Designing a minibinder against an Enterococcus PTS sugar transporter

The target was a PTS sugar transporter from Enterococcus, possibly a single domain of it: MEGREQVCFQLISNAGAARSACFEAIRHFKQGATDKGQELLKTSDNYYTEAHSWHGQLVKQEAGGDTVWMSLLLTHAEDLMMSAELTKAFAQEFIDLHQEVAQLKQVVQQLVPVAEY

The starting binder was: GKLDEVIEVVKELMKDLDEEDKAYAQQVLDVLENSSGLTRLERLQKVIAILNDYVKDGKEKGKGGKRLTVAIIIMIALNAANAAEYAEDAAANN

The two are predicted to dock like this:
């Protein structure tokens, strides 16, 4: 019980911010605002690192032989951390795909400068 | 839409708070009700800053457990609303 609610609050806060920063980064990349998008990915990394640091306290407790008993709130915090982790990974894949599509669109526009078919 | 649900959660929590705790909750409401022009991340960051102060002050005053529970509930509601709105944005772009 000691410190668990604090860890839950920090996990939820930082993981939530990390996830939201990823969505905002994707939005900026889709608009061509690449510098702002990269800044937001960095912001997401910082939030996730903070969440992971708090999570490490639970891992250290378990490794020390003091079982971390789950609660609904702690389970939700763990789920949100996983959600943030996956969102971060997919954000990079989505950005890479978007950039490839943008390049293909330019090639197509060069091949069909005015559709006179 | 989903932000209104978060506002209602905060208002419901306020019914059982003392005046000092209500002052912090009112700061959260002010952000939520006056967030036009803010991104969901910017709004979330402002709420986190308020809740960090709320929890820190509670720890110094021996009120940490109840304040942490309040802060956690608000963050759960706001993160859920943000997730739902991001999903709605994706569906609208189909």
């Amino acid at each position: 019980m000691e410190g668990r609610e604090q860890v839950c609050f920090q996990l939820i806060s930082n993981a939530g911010a990390a996830r939201s920063a990823c969505f905002e980064a994707i939005r900026h990349f889709k608009q061509g605002a690449t510098d702002k998008g990269q800044e937001l990915l960095k912001t997401s990394d910082n939030y996730y690192t903070e969440a992971h640091s708090w999570h490490g306290q639970l891992v250290k407790q378990e490794a020390g032989g003091d079982t971390v008993w789950m609660s609904l709130l702690l389970t939700h915090a763990e789920d949100l951390m996983m959600s943030a982790e996956l969102t971060k990974a997919f954000a990079q894949e989505f950005i890479d795909l978007h950039q490839e599509v943008a390049q293909l669109k330019q090639v197509v526009q060069q091949l069909v400068p005015v559709a006179e078919y | 839409g989903k932000l209104d649900e978060v506002i209602e959660v905060v208002k419901e929590l306020m019914k059982d708070l003392d005046e000092e705790d209500k002052a912090y909750a009112q700061q959260v409401l002010d952000v939520l009700e006056n967030s036009s022009g803010l991104t969901r991340l910017e709004r979330l960051q402002k709420v986190i800053a308020i809740l960090n102060d709320y929890v820190k002050d509670g720890k110094e005053k021996g009120k940490g457990g109840k304040r942490l529970t309040v802060a956690i509930i608000i963050m759960i509601a706001l993160n859920a609303a943000n997730a739902a709105e991001y999903a709605e944005d994706a569906a609208a772009n189909n």

All structures and outcomes here were computed rather than measured, and real binding may differ.

Given I72N+N79W+Y86V, the first design was expected to fall far short of the starting binder, the initial incumbent. All three sites lay on binder helix 4. I72 had touched the target's E5, C8, F9 and L73, N79 had hydrogen-bonded to the backbone at target I12 and R19, and Y86 to target E24. No reliable complex emerged, so the damage could not be apportioned.

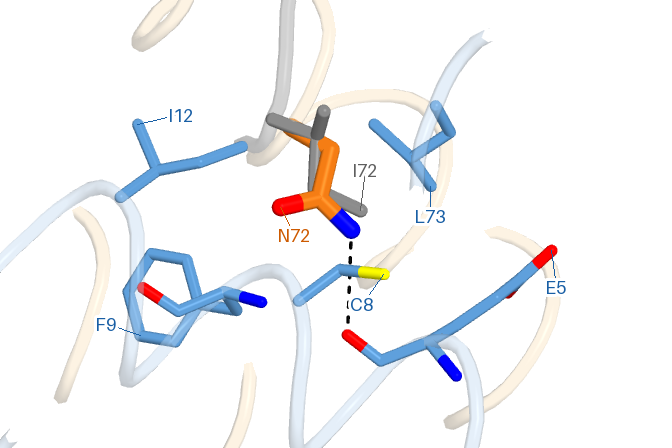
I72N near target E5, C8, F9, I12 and L73, with the old side chain gray, the new one orange and the target's residues blue. Each close-up shows one of several predicted models, with close polar atoms joined by dashes; the description keeps to bonds found in a majority of the models.

Applied to the incumbent, L68H+A71I+N79H was predicted to disfavor binding heavily. Binder L68 and A71 had both rested against target F9. A polar ring and a bulkier side chain may have fitted poorly there, but N79 changed too, and the binder could not be placed with confidence.

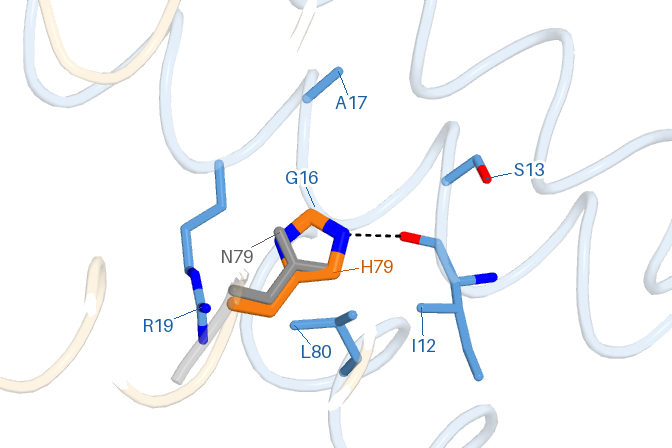
N79H near target I12, S13, G16, A17, R19 and L80.

After Y86K, the modelled binder held the target more loosely than the incumbent did. The tyrosine had covered target S20 and F23 and hydrogen-bonded to E24. Lysine kept only F23, and binder N79 lost its backbone bond to target R19. A positive charge near target R27 may also have been unwelcome.

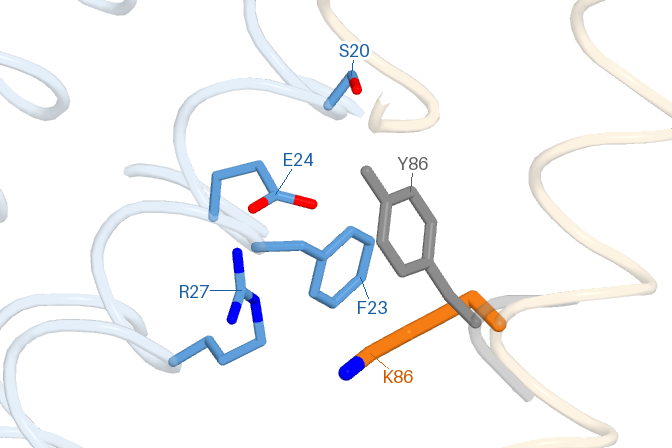
Y86K near target S20, F23, E24 and R27.

With I76S, predicted binding was about the same. The binder's isoleucine had packed against target I12 and H76, whereas serine hydrogen-bonded to H76, perhaps making up for the lost packing. The incumbent stayed.

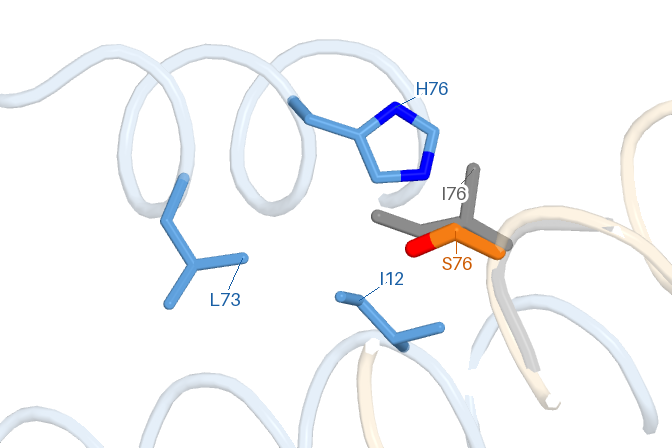
I76S near target I12, L73 and H76.

Given A77P, the design was expected to surpass the incumbent, and it took over. Neither residue at this helix 4 position touched the target steadily. Elsewhere, binder N52 gained a hydrogen bond to target Q10 and Y86 gained bonds to target S20, while packing on target A17 and I12 thinned. Proline usually bends or disrupts a helix, so it may have repositioned the binding face.

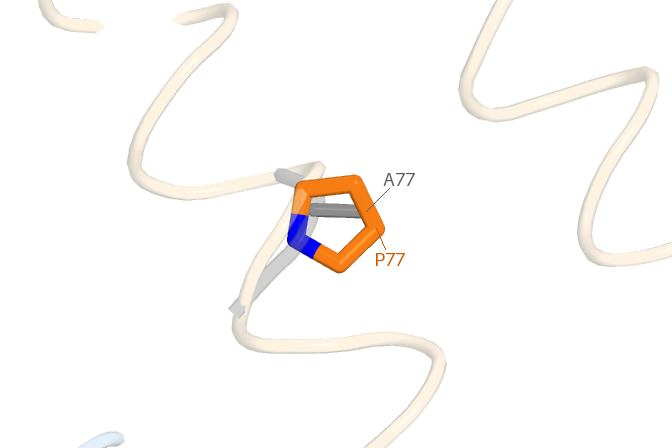
A77P, with no target residue close enough to draw.

Applied next, L44A+I48L+K59Y strongly disfavored binding in the prediction, leaving no dependable pose. On binder helix 3, L44 had covered target A17 and I48 target S13, while K59 had no steady contact. Small target residues let a helix lie close, so shrinking or reshaping their partners plausibly spoiled the fit.

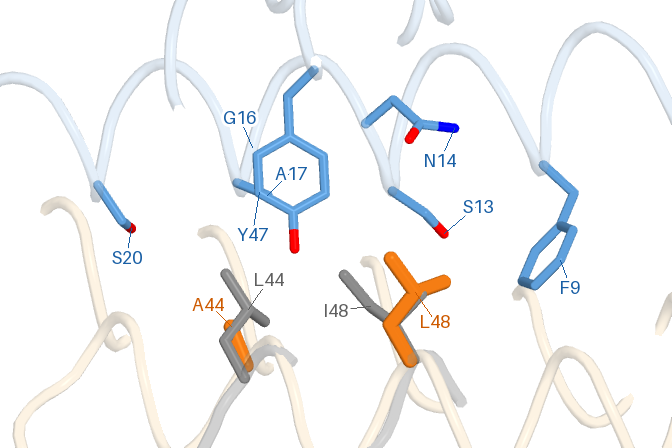
I48L and L44A near target F9, S13, G16, A17, S20 and Y47.

After Q45E, the binder was predicted to hold on about as tightly as the incumbent, which remained. Glutamate kept glutamine's hydrogen bond to target Y47, as either can accept one from a hydroxyl, and also packed against that residue. Binder Y86 lost one bond to target S20.

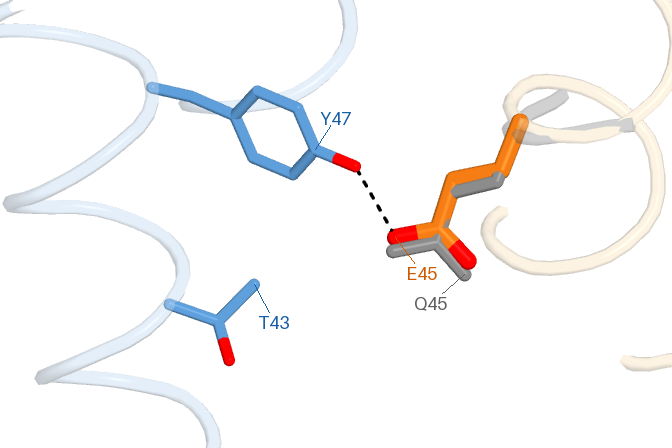
Q45E near target T43 and Y47.

With Q45E+E60K+G64L, predicted binding was better, and this design became the incumbent. Binder E45 engaged target Y47 as before, and K60 made no steady contact. G64 had only grazed target E2, whereas leucine packed against it. Binder N82 also gained a hydrogen bond to target S20, and Y86 reached target R27. Since Q45E alone had been neutral, the gain probably involved one or both of the other mutations.

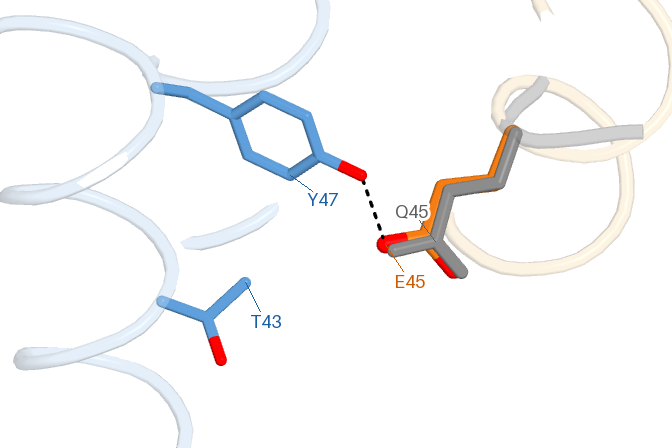
Q45E near target T43 and Y47.

Given L41I+L51F+L64M, the design was expected to fall short of the incumbent. Binder I41 added target A17 and E24 to leucine's contacts with S20 and A21, F51 stayed on target F9, and M64 moved from target E2 to Q6. However, binder V55 and M75 left F9, perhaps displaced by the larger ring, and the N52 bond to target Q10 disappeared.

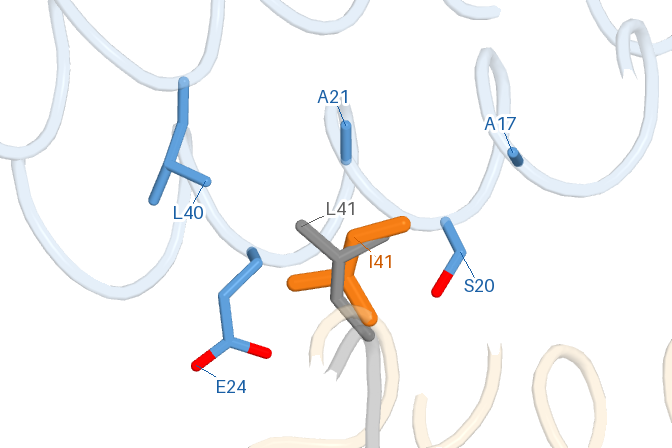
L41I near target A17, S20, A21, E24 and L40.

On its own, I48V was predicted to disfavor binding severely. Valine still touched target S13, and only the distant packing of binder Y86 on target R27 was lost. The contacts did not explain so large a drop, though isoleucine's extra carbon may have completed a snug fit.

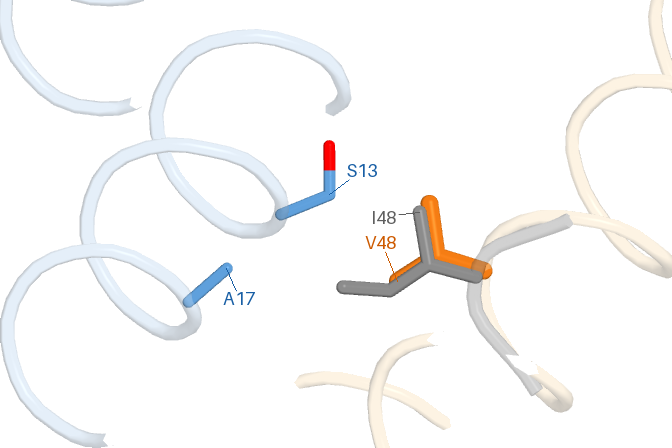
I48V near target S13 and A17.

After Y86D, the computed grip roughly matched the incumbent's, and the mutation was not kept. Aspartate gave up tyrosine's hydrogen bonds to target S20 and E24, but still touched F23 and formed a salt bridge with R27. That pairing, unavailable to the earlier lysine, probably offset the losses.

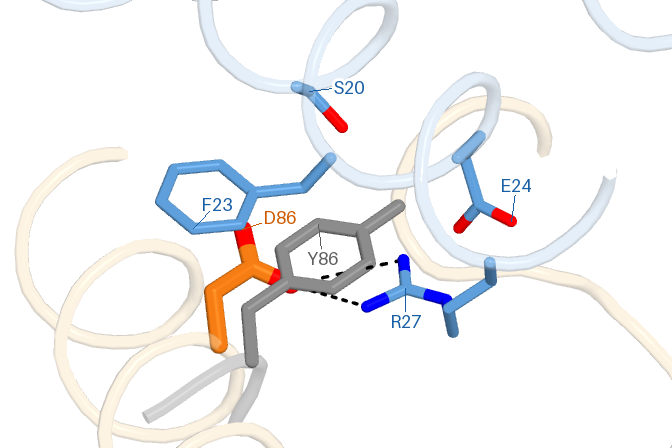
Y86D near target S20, F23, E24 and R27.

With N79F, predicted binding was far worse. Phenylalanine packed on target I12, S13, G16 and L80 and kept the main-chain bond to R19, but could not replace asparagine's hydrogen bond to the I12 backbone. Binder contacts with target Q10, A17 and E24 also dropped away. The site apparently needed a compact hydrogen-bond donor more than extra packing.

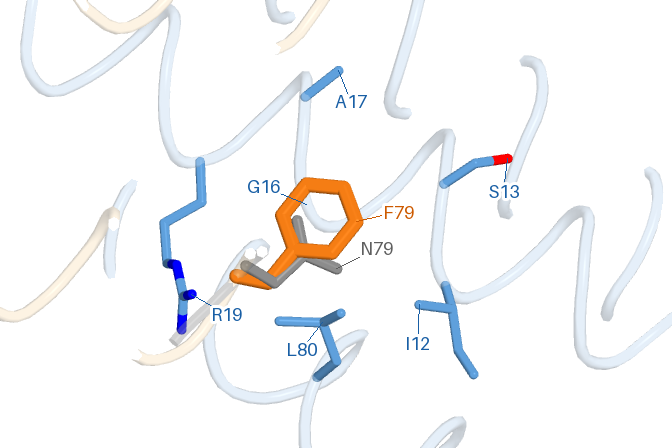
N79F near target I12, S13, G16, A17, R19 and L80.

Given E45A+L51K+M75F, the design was expected to trail the incumbent by a wide margin, and no trustworthy complex was found. Alanine could not keep the hydrogen bond to target Y47. Binder L51 and M75 had both touched target F9, where added charge and bulk may each have hurt.

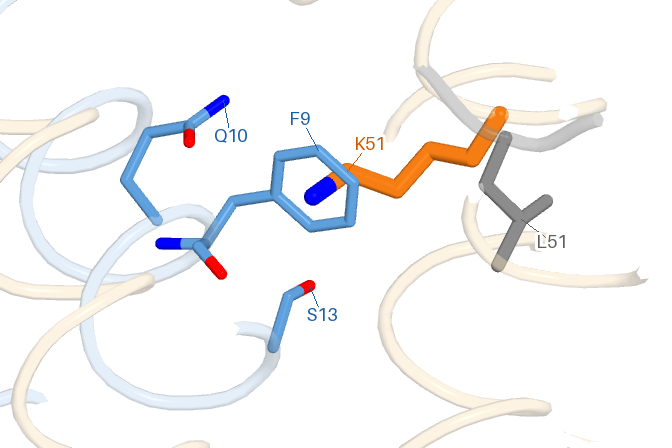
L51K near target F9, Q10 and S13, with the variant laid onto the earlier design's pose.

Applied to the incumbent, L51A+I76F+A83E sharply disfavored modelled binding. Binder A51 still touched target F9 and F76 still touched target H76, while E83 formed a salt bridge with target R19, which alanine had scarcely reached. Yet binder M75 left F9, and N52 and N82 lost their bonds to target Q10 and S20, suggesting a shifted interface.

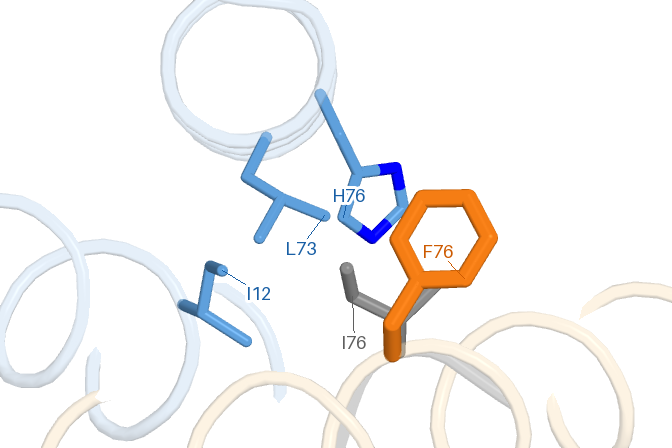
I76F near target I12, L73 and H76.

After L41F+L51Y+I72E, the binder was expected to hold on far more loosely. Its F41 spread onto target A17, L40, T43 and Y47, and Y51 stayed on target F9. E72 hydrogen-bonded to the F9 backbone but put a charge between F9 and target L73, a likely cost. Binder L44, N52 and M75 lost their contacts with target A17, Q10 and F9, respectively.

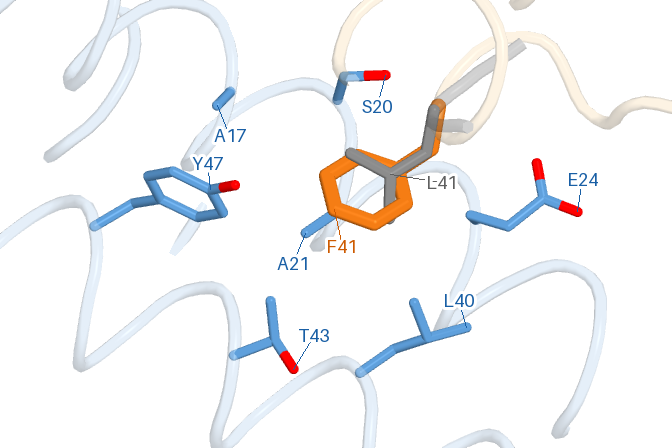
L41F near target A17, S20, A21, E24, L40, T43 and Y47.

With E45K+N79D+A83D, predicted binding was much worse. Binder K45 hardly reached target Y47, and D79 lost both of asparagine's backbone bonds, touching only target L80. Aspartate normally cannot donate a hydrogen bond, which fitted the reading of N79F. A salt bridge from binder D83 to target R19 did not rescue the combination.

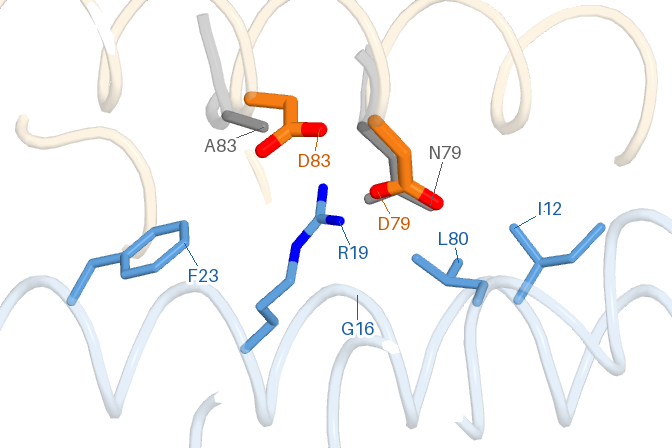
N79D and A83D near target I12, G16, R19, F23 and L80.

The best design carried Q45E+E60K+G64L+A77P and was predicted to bind far better than the start, with a confidently modelled interface: GKLDEVIEVVKELMKDLDEEDKAYAQQVLDVLENSSGLTRLERLEKVIAILNDYVKDGKKKGKLGKRLTVAIIIMIPLNAANAAEYAEDAAANN

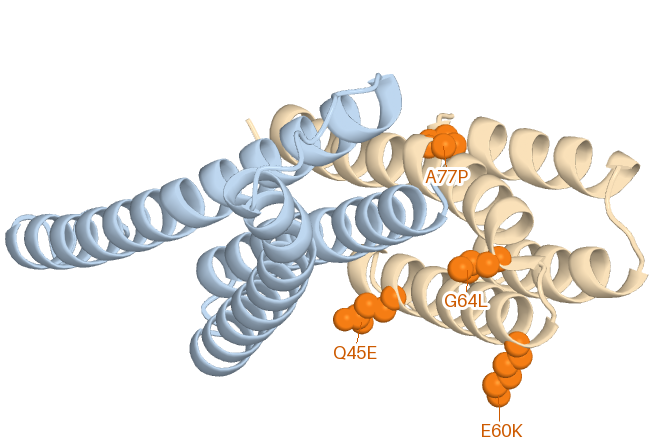
The final complex, with the target pale blue, the binder pale orange and side chains that differ from the start as orange spheres.

The predictions favored binder helices 3 and 4 lying closely against the target's helices. Target F9 was surrounded by the binder's aliphatic L51, V55, L68, A71, I72 and M75, while L41, L44 and I48 covered the small target residues from S13 to A21. Isoleucine at 48 and asparagine at 79 had the clearest support, since single mutations at each were very costly.

Around that core, the favored binder offered glutamine or glutamate at 45 for target Y47, asparagines at 52 and 82 for target Q10 and S20, and tyrosine or aspartate at 86 near target F23 and R27. Position 76 accepted isoleucine or serine. Proline at 77 helped, apparently indirectly, while K60 and L64 were supported only in combination. The predictions argued against lysine at 86, trimming I48 or replacing N79 and, less certainly because those mutations came in groups, against charge or extra bulk around target F9.